# Shaping a minibinder around a DUF4252 domain

A phenylalanine sits on one helix of this target with a glutamate about a turn away on either side, an oily ring in acidic surroundings. It belongs to a DUF4252 domain-containing protein from Savagea, and a helical minibinder of 79 residues was modelled against it.

Target sequence: MKKLFISLFAFMFIAGCSPKTEGVDVVFPYFYFADLPIADIQEDFDHEPFEKIARNEQRQVVFTMPEERREQLEQQTYDNMSAFLDQDVSMSFQKIEHNEDYTEFTLHVEEQKYMNYQEENLLFVLLEDSVLHQVYSNKKPETIRTVATIVNEHGEEIQKITLADDNA

Starting binder: MFSFFFRQILKRLSEEQKEELEELLDEVENREEFKEYRKSDGSSKRNLLEELIILFFIAKRGGSSKEEIIEELREFVEK

Computed backbone of the complex, before any changes:
Amino acid sequence: MKKLFISLFAFMFIAGCSPKTEGVDVVFPYFYFADLPIADIQEDFDHEPFEKIARNEQRQVVFTMPEERREQLEQQTYDNMSAFLDQDVSMSFQKIEHNEDYTEFTLHVEEQKYMNYQEENLLFVLLEDSVLHQVYSNKKPETIRTVATIVNEHGEEIQKITLADDNA
Amino acid sequence: MFSFFFRQILKRLSEEQKEELEELLDEVENREEFKEYRKSDGSSKRNLLEELIILFFIAKRGGSSKEEIIEELREFVEK
Repeated sequence: MKKLFISLFAFMFIAGCSPKTEGVDVVFPYFYFADLPIADIQEDFDHEPFEKIARNEQRQVVFTMPEERREQLEQQTYDNMSAFLDQDVSMSFQKIEHNEDYTEFTLHVEEQKYMNYQEENLLFVLLEDSVLHQVYSNKKPETIRTVATIVNEHGEEIQKITLADDNA
Repeated sequence: MFSFFFRQILKRLSEEQKEELEELLDEVENREEFKEYRKSDGSSKRNLLEELIILFFIAKRGGSSKEEIIEELREFVEK
């Protein structure tokens, strides 16, 4: 009786862990990797064994990963955006407004500081996680879109960044 | 991770800034504690790079040394 229950329990653990290796596909919009060779992309992800990286017929890069890993990456990109929005790392950012899905941002900046400290580069940290969160949420690549509107201290738009494929 | 966005950041840097950032990237690639962190989680390499970028631009404002940036990054990975 006890040996049979132990064996059944161990079998259930093995069955729950083993069949995940081909997993799920997430598809990157074309703009993210553009025409980079797969070998270069693979090098960036060399510590993620068992993932398949290939291009589809639309020349979009497709990652194949365990569902658990997709969920971890989705959560991690969300946590990264939340942490960025809570940090005071900029000299120019007065306020960052965003939609519920973290795909549309309005940044209120002191214009001279924004330019002088090259803080568009800090913004790209946030915007990359916005794109990646959409990818790891398994959104269709043609629907992946991130927009940032930068307004100065007078309420004037000074920049608009749209990250999407051309046909989005 | 050398994503599209990181490559866009590199294009906007001066040659001096690129050299400084490349020295920091070499430290991240070669120090054992950073190697171990990159292997510990599926997103660890990207998170480490993002933190380095943030610290790099903070150093531009505050005059932090390479060694100070590396120490802050080490504290990040050891949390």

All structures here were computed, and every verdict on binding is a prediction from the modelled interface rather than a measurement.

In the starting model, the binder's first helix lay against the target's Y32 and that phenylalanine, F124. Its fourth helix ran past the target's D129, V125 and L122 to a loop bearing V89. A script chose the mutations, and each candidate was built from the best design so far and compared with it.

## The first and fourth helices

The first candidate combined R7→Y in helix 1 with R61→S in helix 4. It ranked lower and was dropped. Binder R7 had rested against the target's L36. R61 had hydrogen-bonded to the backbone of the target's V89, lain against S90, M91 and Y117, and formed a salt bridge with E119. Serine has neither the reach nor the charge for that job, but the candidate could not be docked reliably, and either mutation may have been responsible.

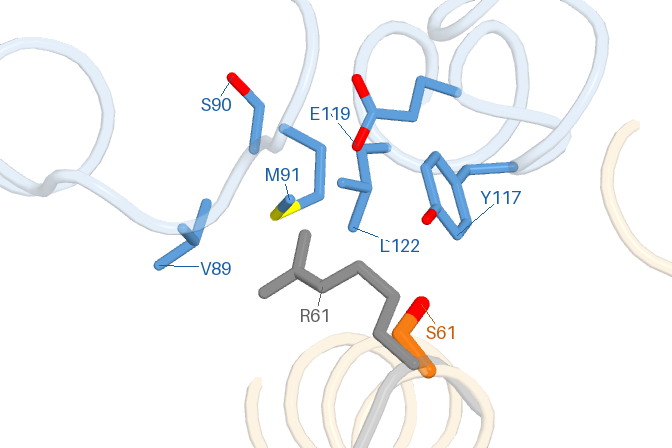
R61→S near target V89, M91, Y117 and E119, with the variant laid onto the earlier pose (old side chain gray, new one orange, target residues blue). The close-ups each come from a single predicted structure, whose polar contacts are dashed; some don't hold up in repeat predictions, and the text doesn't count them.

Next came E50→K in helix 4, and the predicted effect was positive. The glutamate had touched the target's V125 while holding its negative charge close to E128 and D129. Lysine kept the V125 contact and formed a salt bridge with D129, so exchanging repulsion for attraction is the likely explanation, although a few contacts shifted elsewhere too. This became the best design so far.

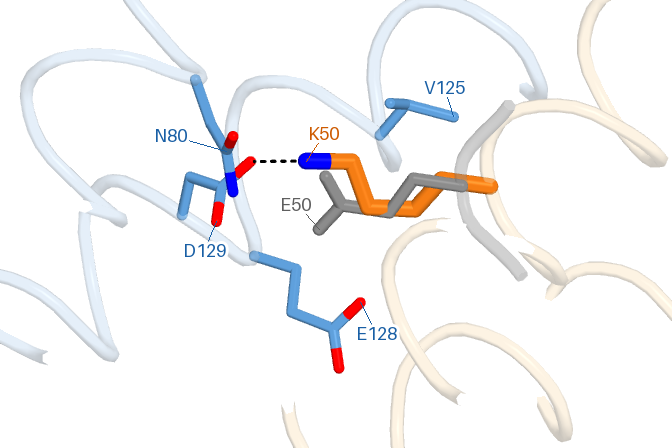
E50→K beside target V125, E128 and D129.

## Around the target's Q118 and H47

Q17→R in helix 2, with D41→Y in the loop before helix 4, left the ranking about level and was not kept. Binder Q17 had hydrogen-bonded to the target's Q118, which arginine only grazed. D41 had formed a salt bridge with the target's R69 while sitting against the like-charged E48, and tyrosine found no lasting partner. Losing an attraction and a repulsion together may have evened out.

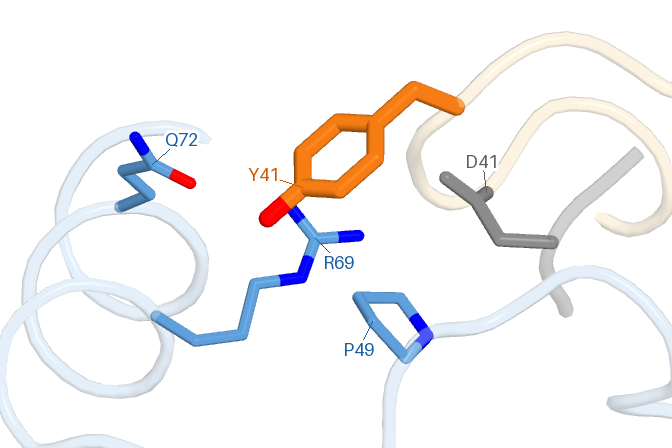
D41→Y near target P49, R69 and Q72, with the old binder laid onto the new pose.

The pairing of R7→G and I54→L was predicted to be harmless, though no improvement. Binder R7 had only skimmed the target's Y32, F33 and L36 in this model, and glycine made no regular contact. In helix 4, I54 had leaned on the target's V89, whereas leucine reached F84 and V125. One hydrophobic contact seems to have substituted for another, and the best design so far stood.

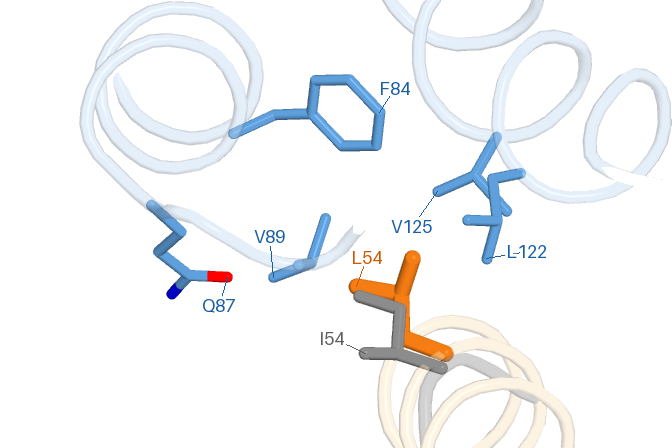
I54→L among target F84, V89, L122 and V125.

K39→R in helix 3 and K60→M in helix 4 made little predicted difference and were set aside. Binder residue 39 hydrogen-bonded to the target's H47 through its backbone, which arginine did as well. K60 had lain against the target's Q118 and hydrogen-bonded to it, while methionine hardly reached it. Meanwhile binder R61 regained the salt bridge to the target's E119 that had lapsed with E50→K, perhaps offsetting the loss.

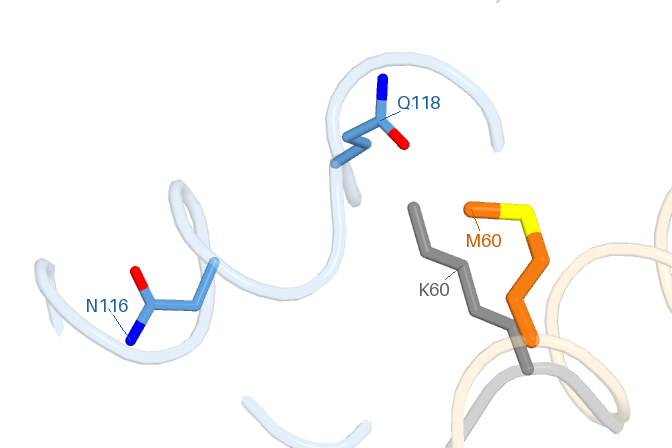
K60→M near target N116 and Q118.

A candidate carrying M1→K at the N-terminus and R12→W in helix 1 underperformed in silico and was discarded. Binder M1 had made a backbone hydrogen bond to the target's D44. R12 had made one to Q118, while its side chain lay along F124 and formed a salt bridge with E120. Arginine suits that mix of ring and acid, and tryptophan cannot supply the charge. With no dependable pose for the variant, however, the cause remained uncertain.

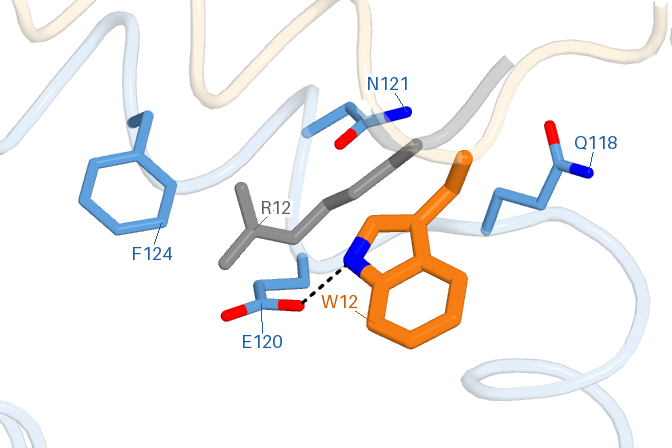
R12→W near target Q118, E120, N121 and F124.

R38→H and S40→T, both in helix 3, had an essentially neutral predicted effect and were not retained. Both original residues had merely brushed the target's H47, and neither replacement held a contact. These positions appeared to lie at the fringe of the interface.

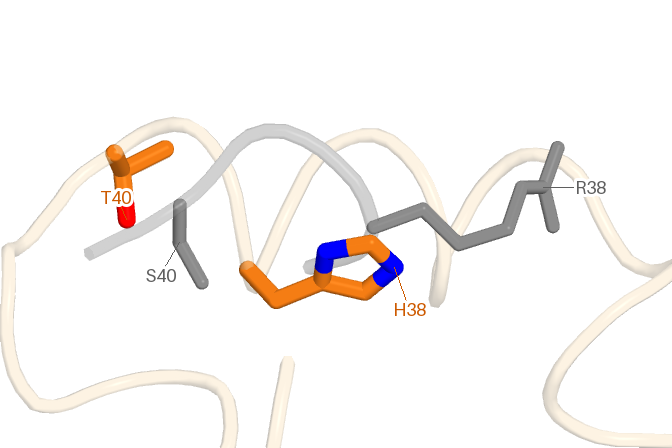
R38→H and S40→T, with the old binder laid onto the new pose and no target residue close enough to draw.

## The target helix bearing F124

F5→H in helix 1, together with S43→E at the start of helix 4, was predicted to boost binding. Binder F5 had nestled among the target's Y32, F124, L127, E128, V131 and L163. Histidine touched less, staying against F124 and E128, but residues 4 and 5 now made backbone hydrogen bonds to E128. At position 43, glutamate kept serine's backbone bond to the target's E48, lay against L73 and Q76, and traded a hydrogen bond to Q76 for one to N80, despite approaching the like-charged D129.

The new polar contacts may have outweighed the lost hydrophobic ones, though neither mutation could be credited alone. Both were carried forward.

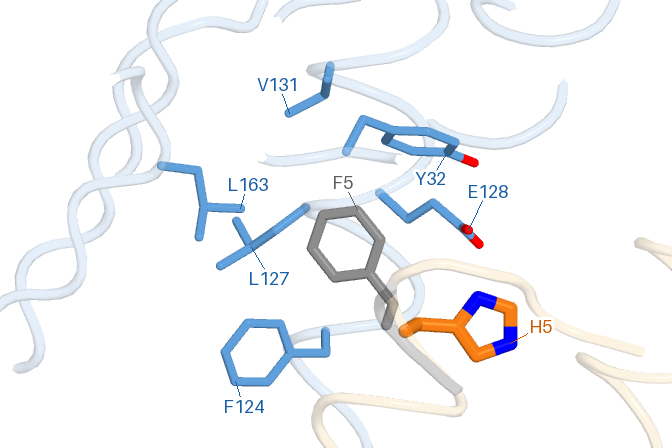
F5→H among target Y32, F124, L127, E128, V131 and L163.

With L13→K in the loop after helix 1 and F57→P in helix 4, the next candidate ranked far lower and was abandoned. Binder L13 had scarcely met the target's Q118, but F57 had covered N121 and L122. Proline removes the aromatic ring and tends to disrupt a helix, making it the more obvious suspect, although no trustworthy complex emerged to show this.

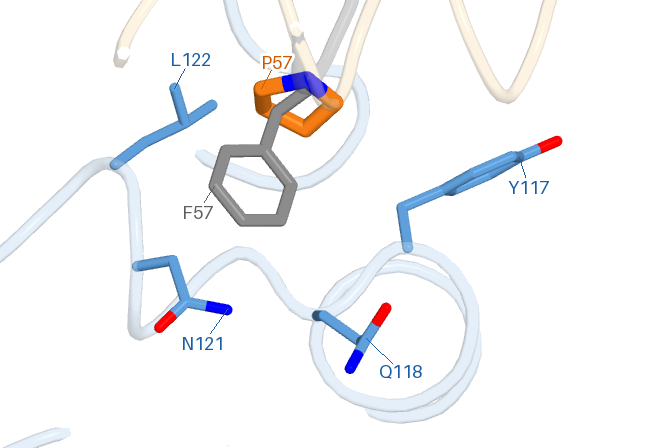
F57→P near target Y117, Q118, N121 and L122, with the variant laid onto the earlier pose.

## The rim of the site

R7→W and K39→T were predicted to be very harmful as a pair, and neither was kept. Binder R7 had touched the target's L36 and hydrogen-bonded to the backbone of Y32, while K39 had made its backbone bond to H47. The variant's placement was too uncertain to interpret. Since the glycine candidate had been tolerated and both aromatic ones had fared badly, a bulky ring may fit poorly at position 7, but each came with a second mutation.

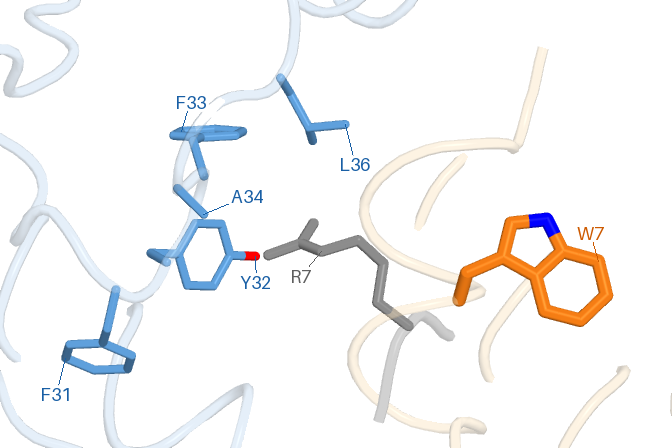
R7→W near target F31, Y32, F33 and L36.

Two mutations in helix 2, Q17→S and D26→E, had a negative predicted effect and went no further. Serine lost the hydrogen bond to the target's Q118, and residue 26 stayed out of contact either way. The arginine candidate had lost that same bond without a net penalty, so it is an incomplete explanation. Contacts also lapsed elsewhere, including binder F4's backbone bond to the target's E128.

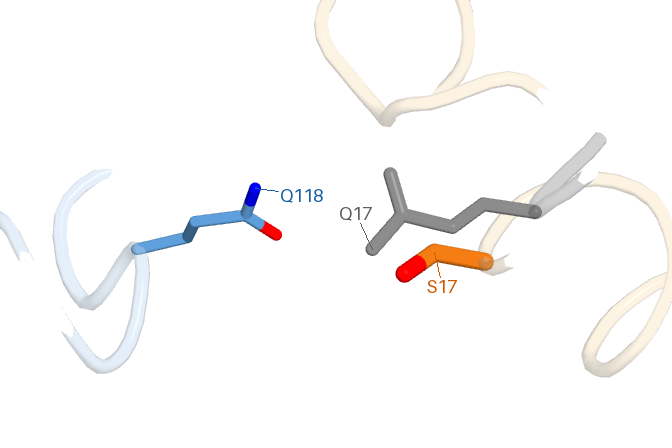
Q17→S beside target Q118.

D41→T and G42→W, neighbours in the loop before helix 4, ranked about even with the best design so far, which stayed in place. Threonine still touched the target's E48 but shed both the charge clash there and the salt bridge to R69. Tryptophan kept glycine's backbone bond to E48 and spread across D44, F45, E48 and L132. The added surface brought no net gain, possibly because other contacts slipped, among them binder H5's backbone bond to the target's E128.

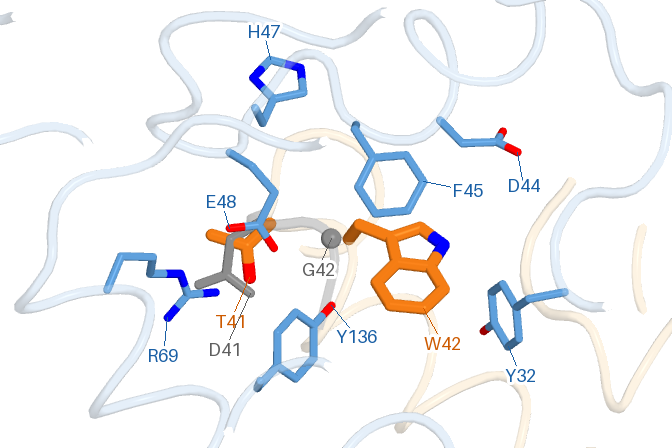
G42→W and D41→T near target D44, F45, H47, E48 and R69.

## Beside the target's N121

I9→V in helix 1 and S14→D in the following loop were predicted to be helpful. Valine touched the target's N121 just as isoleucine had, and residue 14 had no regular partner before or after. Binder F4 and R46 both gained contact with the target's E128, hinting at a small change in seating, but the mutated residues' own contacts did not explain the gain. This became the best design so far.

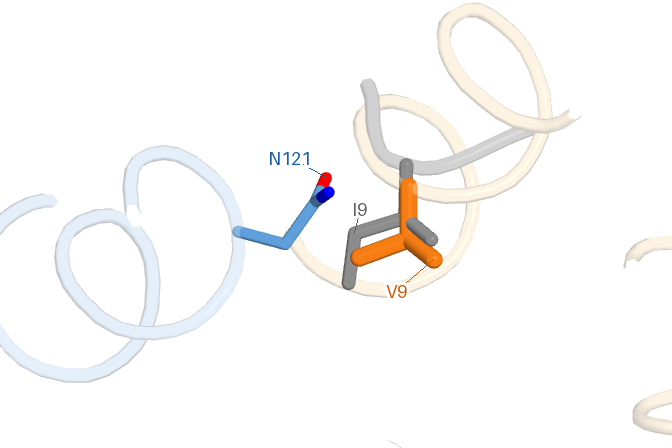
I9→V beside target N121.

D41→E with F57→I was predicted to diminish binding sharply, and the pair was rejected. The binder's glutamate lost aspartate's contacts with the target's E48 and R69, only grazing H47. Isoleucine still touched the target's N121 and L122 but no longer reached Q118, as the ring had. Earlier candidates had given up the R69 salt bridge at no net cost, while both replacements of F57 accompanied large drops. That suggests the ring mattered, without isolating it.

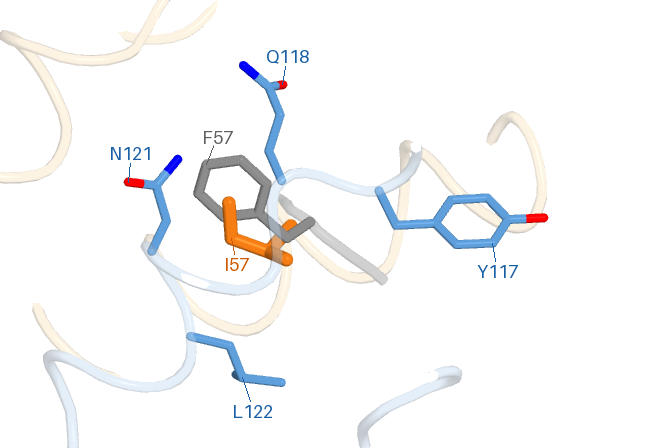
F57→I near target Y117, Q118, N121 and L122.

## The binder's N-terminal end

M1→K, this time with V9→N, underperformed badly in silico and was not adopted. Binder M1 had lightly touched the target's D40, I41 and D44, and V9 had rested on N121. No credible pose was found. Asparagine is more polar than valine or isoleucine and may have unsettled helix 1, but M1→K had also appeared in an earlier losing candidate, so either could have contributed.

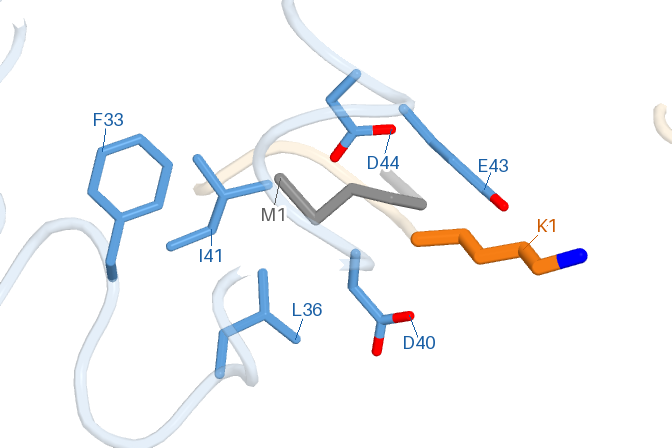
M1→K near target F33, L36, D40, I41 and D44.

F2→P near the N-terminus, with S40→K in helix 3, ranked higher and was kept. The old residues had only skimmed the target's D44 and H47, respectively, and neither new one held a contact. Elsewhere, binder H5 gained a hydrogen bond to the target's E128 while losing one to the backbone of N121, and K45 gained a salt bridge with D44. Any benefit was probably indirect, perhaps from proline restricting the flexible tip or lysine adding positive charge toward an acidic site.

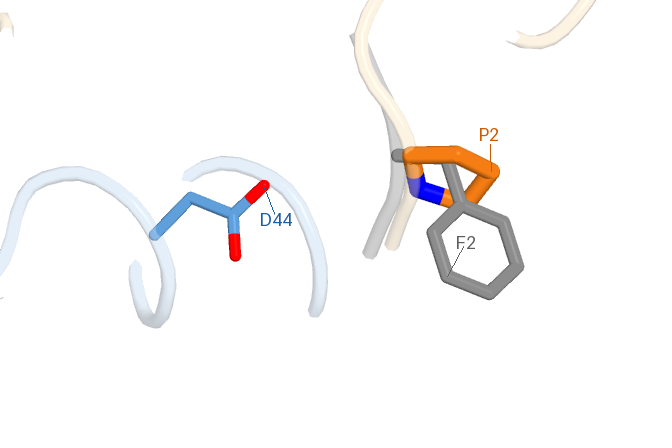
F2→P near target D44.

## What the target wants

That last candidate was the overall best and ranked far above the start, with a confidently predicted interface. It carried F2→P, F5→H, I9→V, S14→D, S40→K, S43→E and E50→K.

Final binder: MPSFHFRQVLKRLDEEQKEELEELLDEVENREEFKEYRKKDGESKRNLLKELIILFFIAKRGGSSKEEIIEELREFVEK

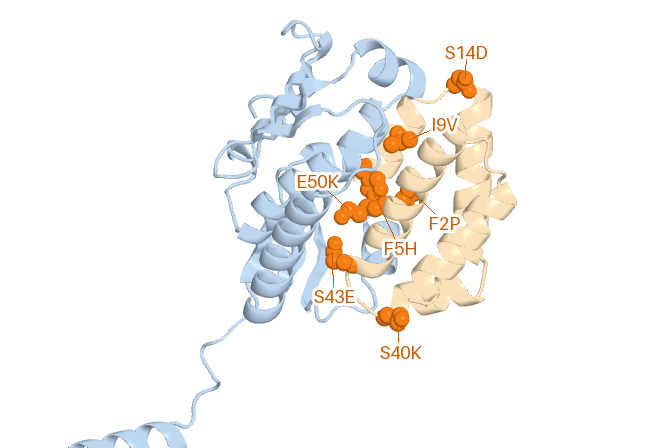
The final complex, with the target pale blue, the binder pale orange and the side chains that differ from the start as orange spheres.

The predictions favor positive charge facing the target's acids. The clearest case was binder K50 opposite D129, the one mutation tested alone. In the final model, binder R46 also paired with the target's E128 and D129, K45 with D44, R12 with E120, and R61 with E119.

Between those charges, the predictions favor a close fit. Binder M1 lay against the target's F33, L36 and I41, and F4 against F31, Y32 and L163. H5 offered a polar ring that touched the target's F124 and hydrogen-bonded to E128, while E43 rested on L73 and Q76. A small hydrophobic residue at binder position 9 and phenylalanine at 57 suited the target's N121, and either isoleucine or leucine served at 54.

The predictions argue against an acid at binder position 50. More tentatively, since the evidence came from paired mutations, they disfavor replacing F57, removing the charge of R12 or R61, and introducing an aromatic ring at 7, lysine at 1 or asparagine at 9.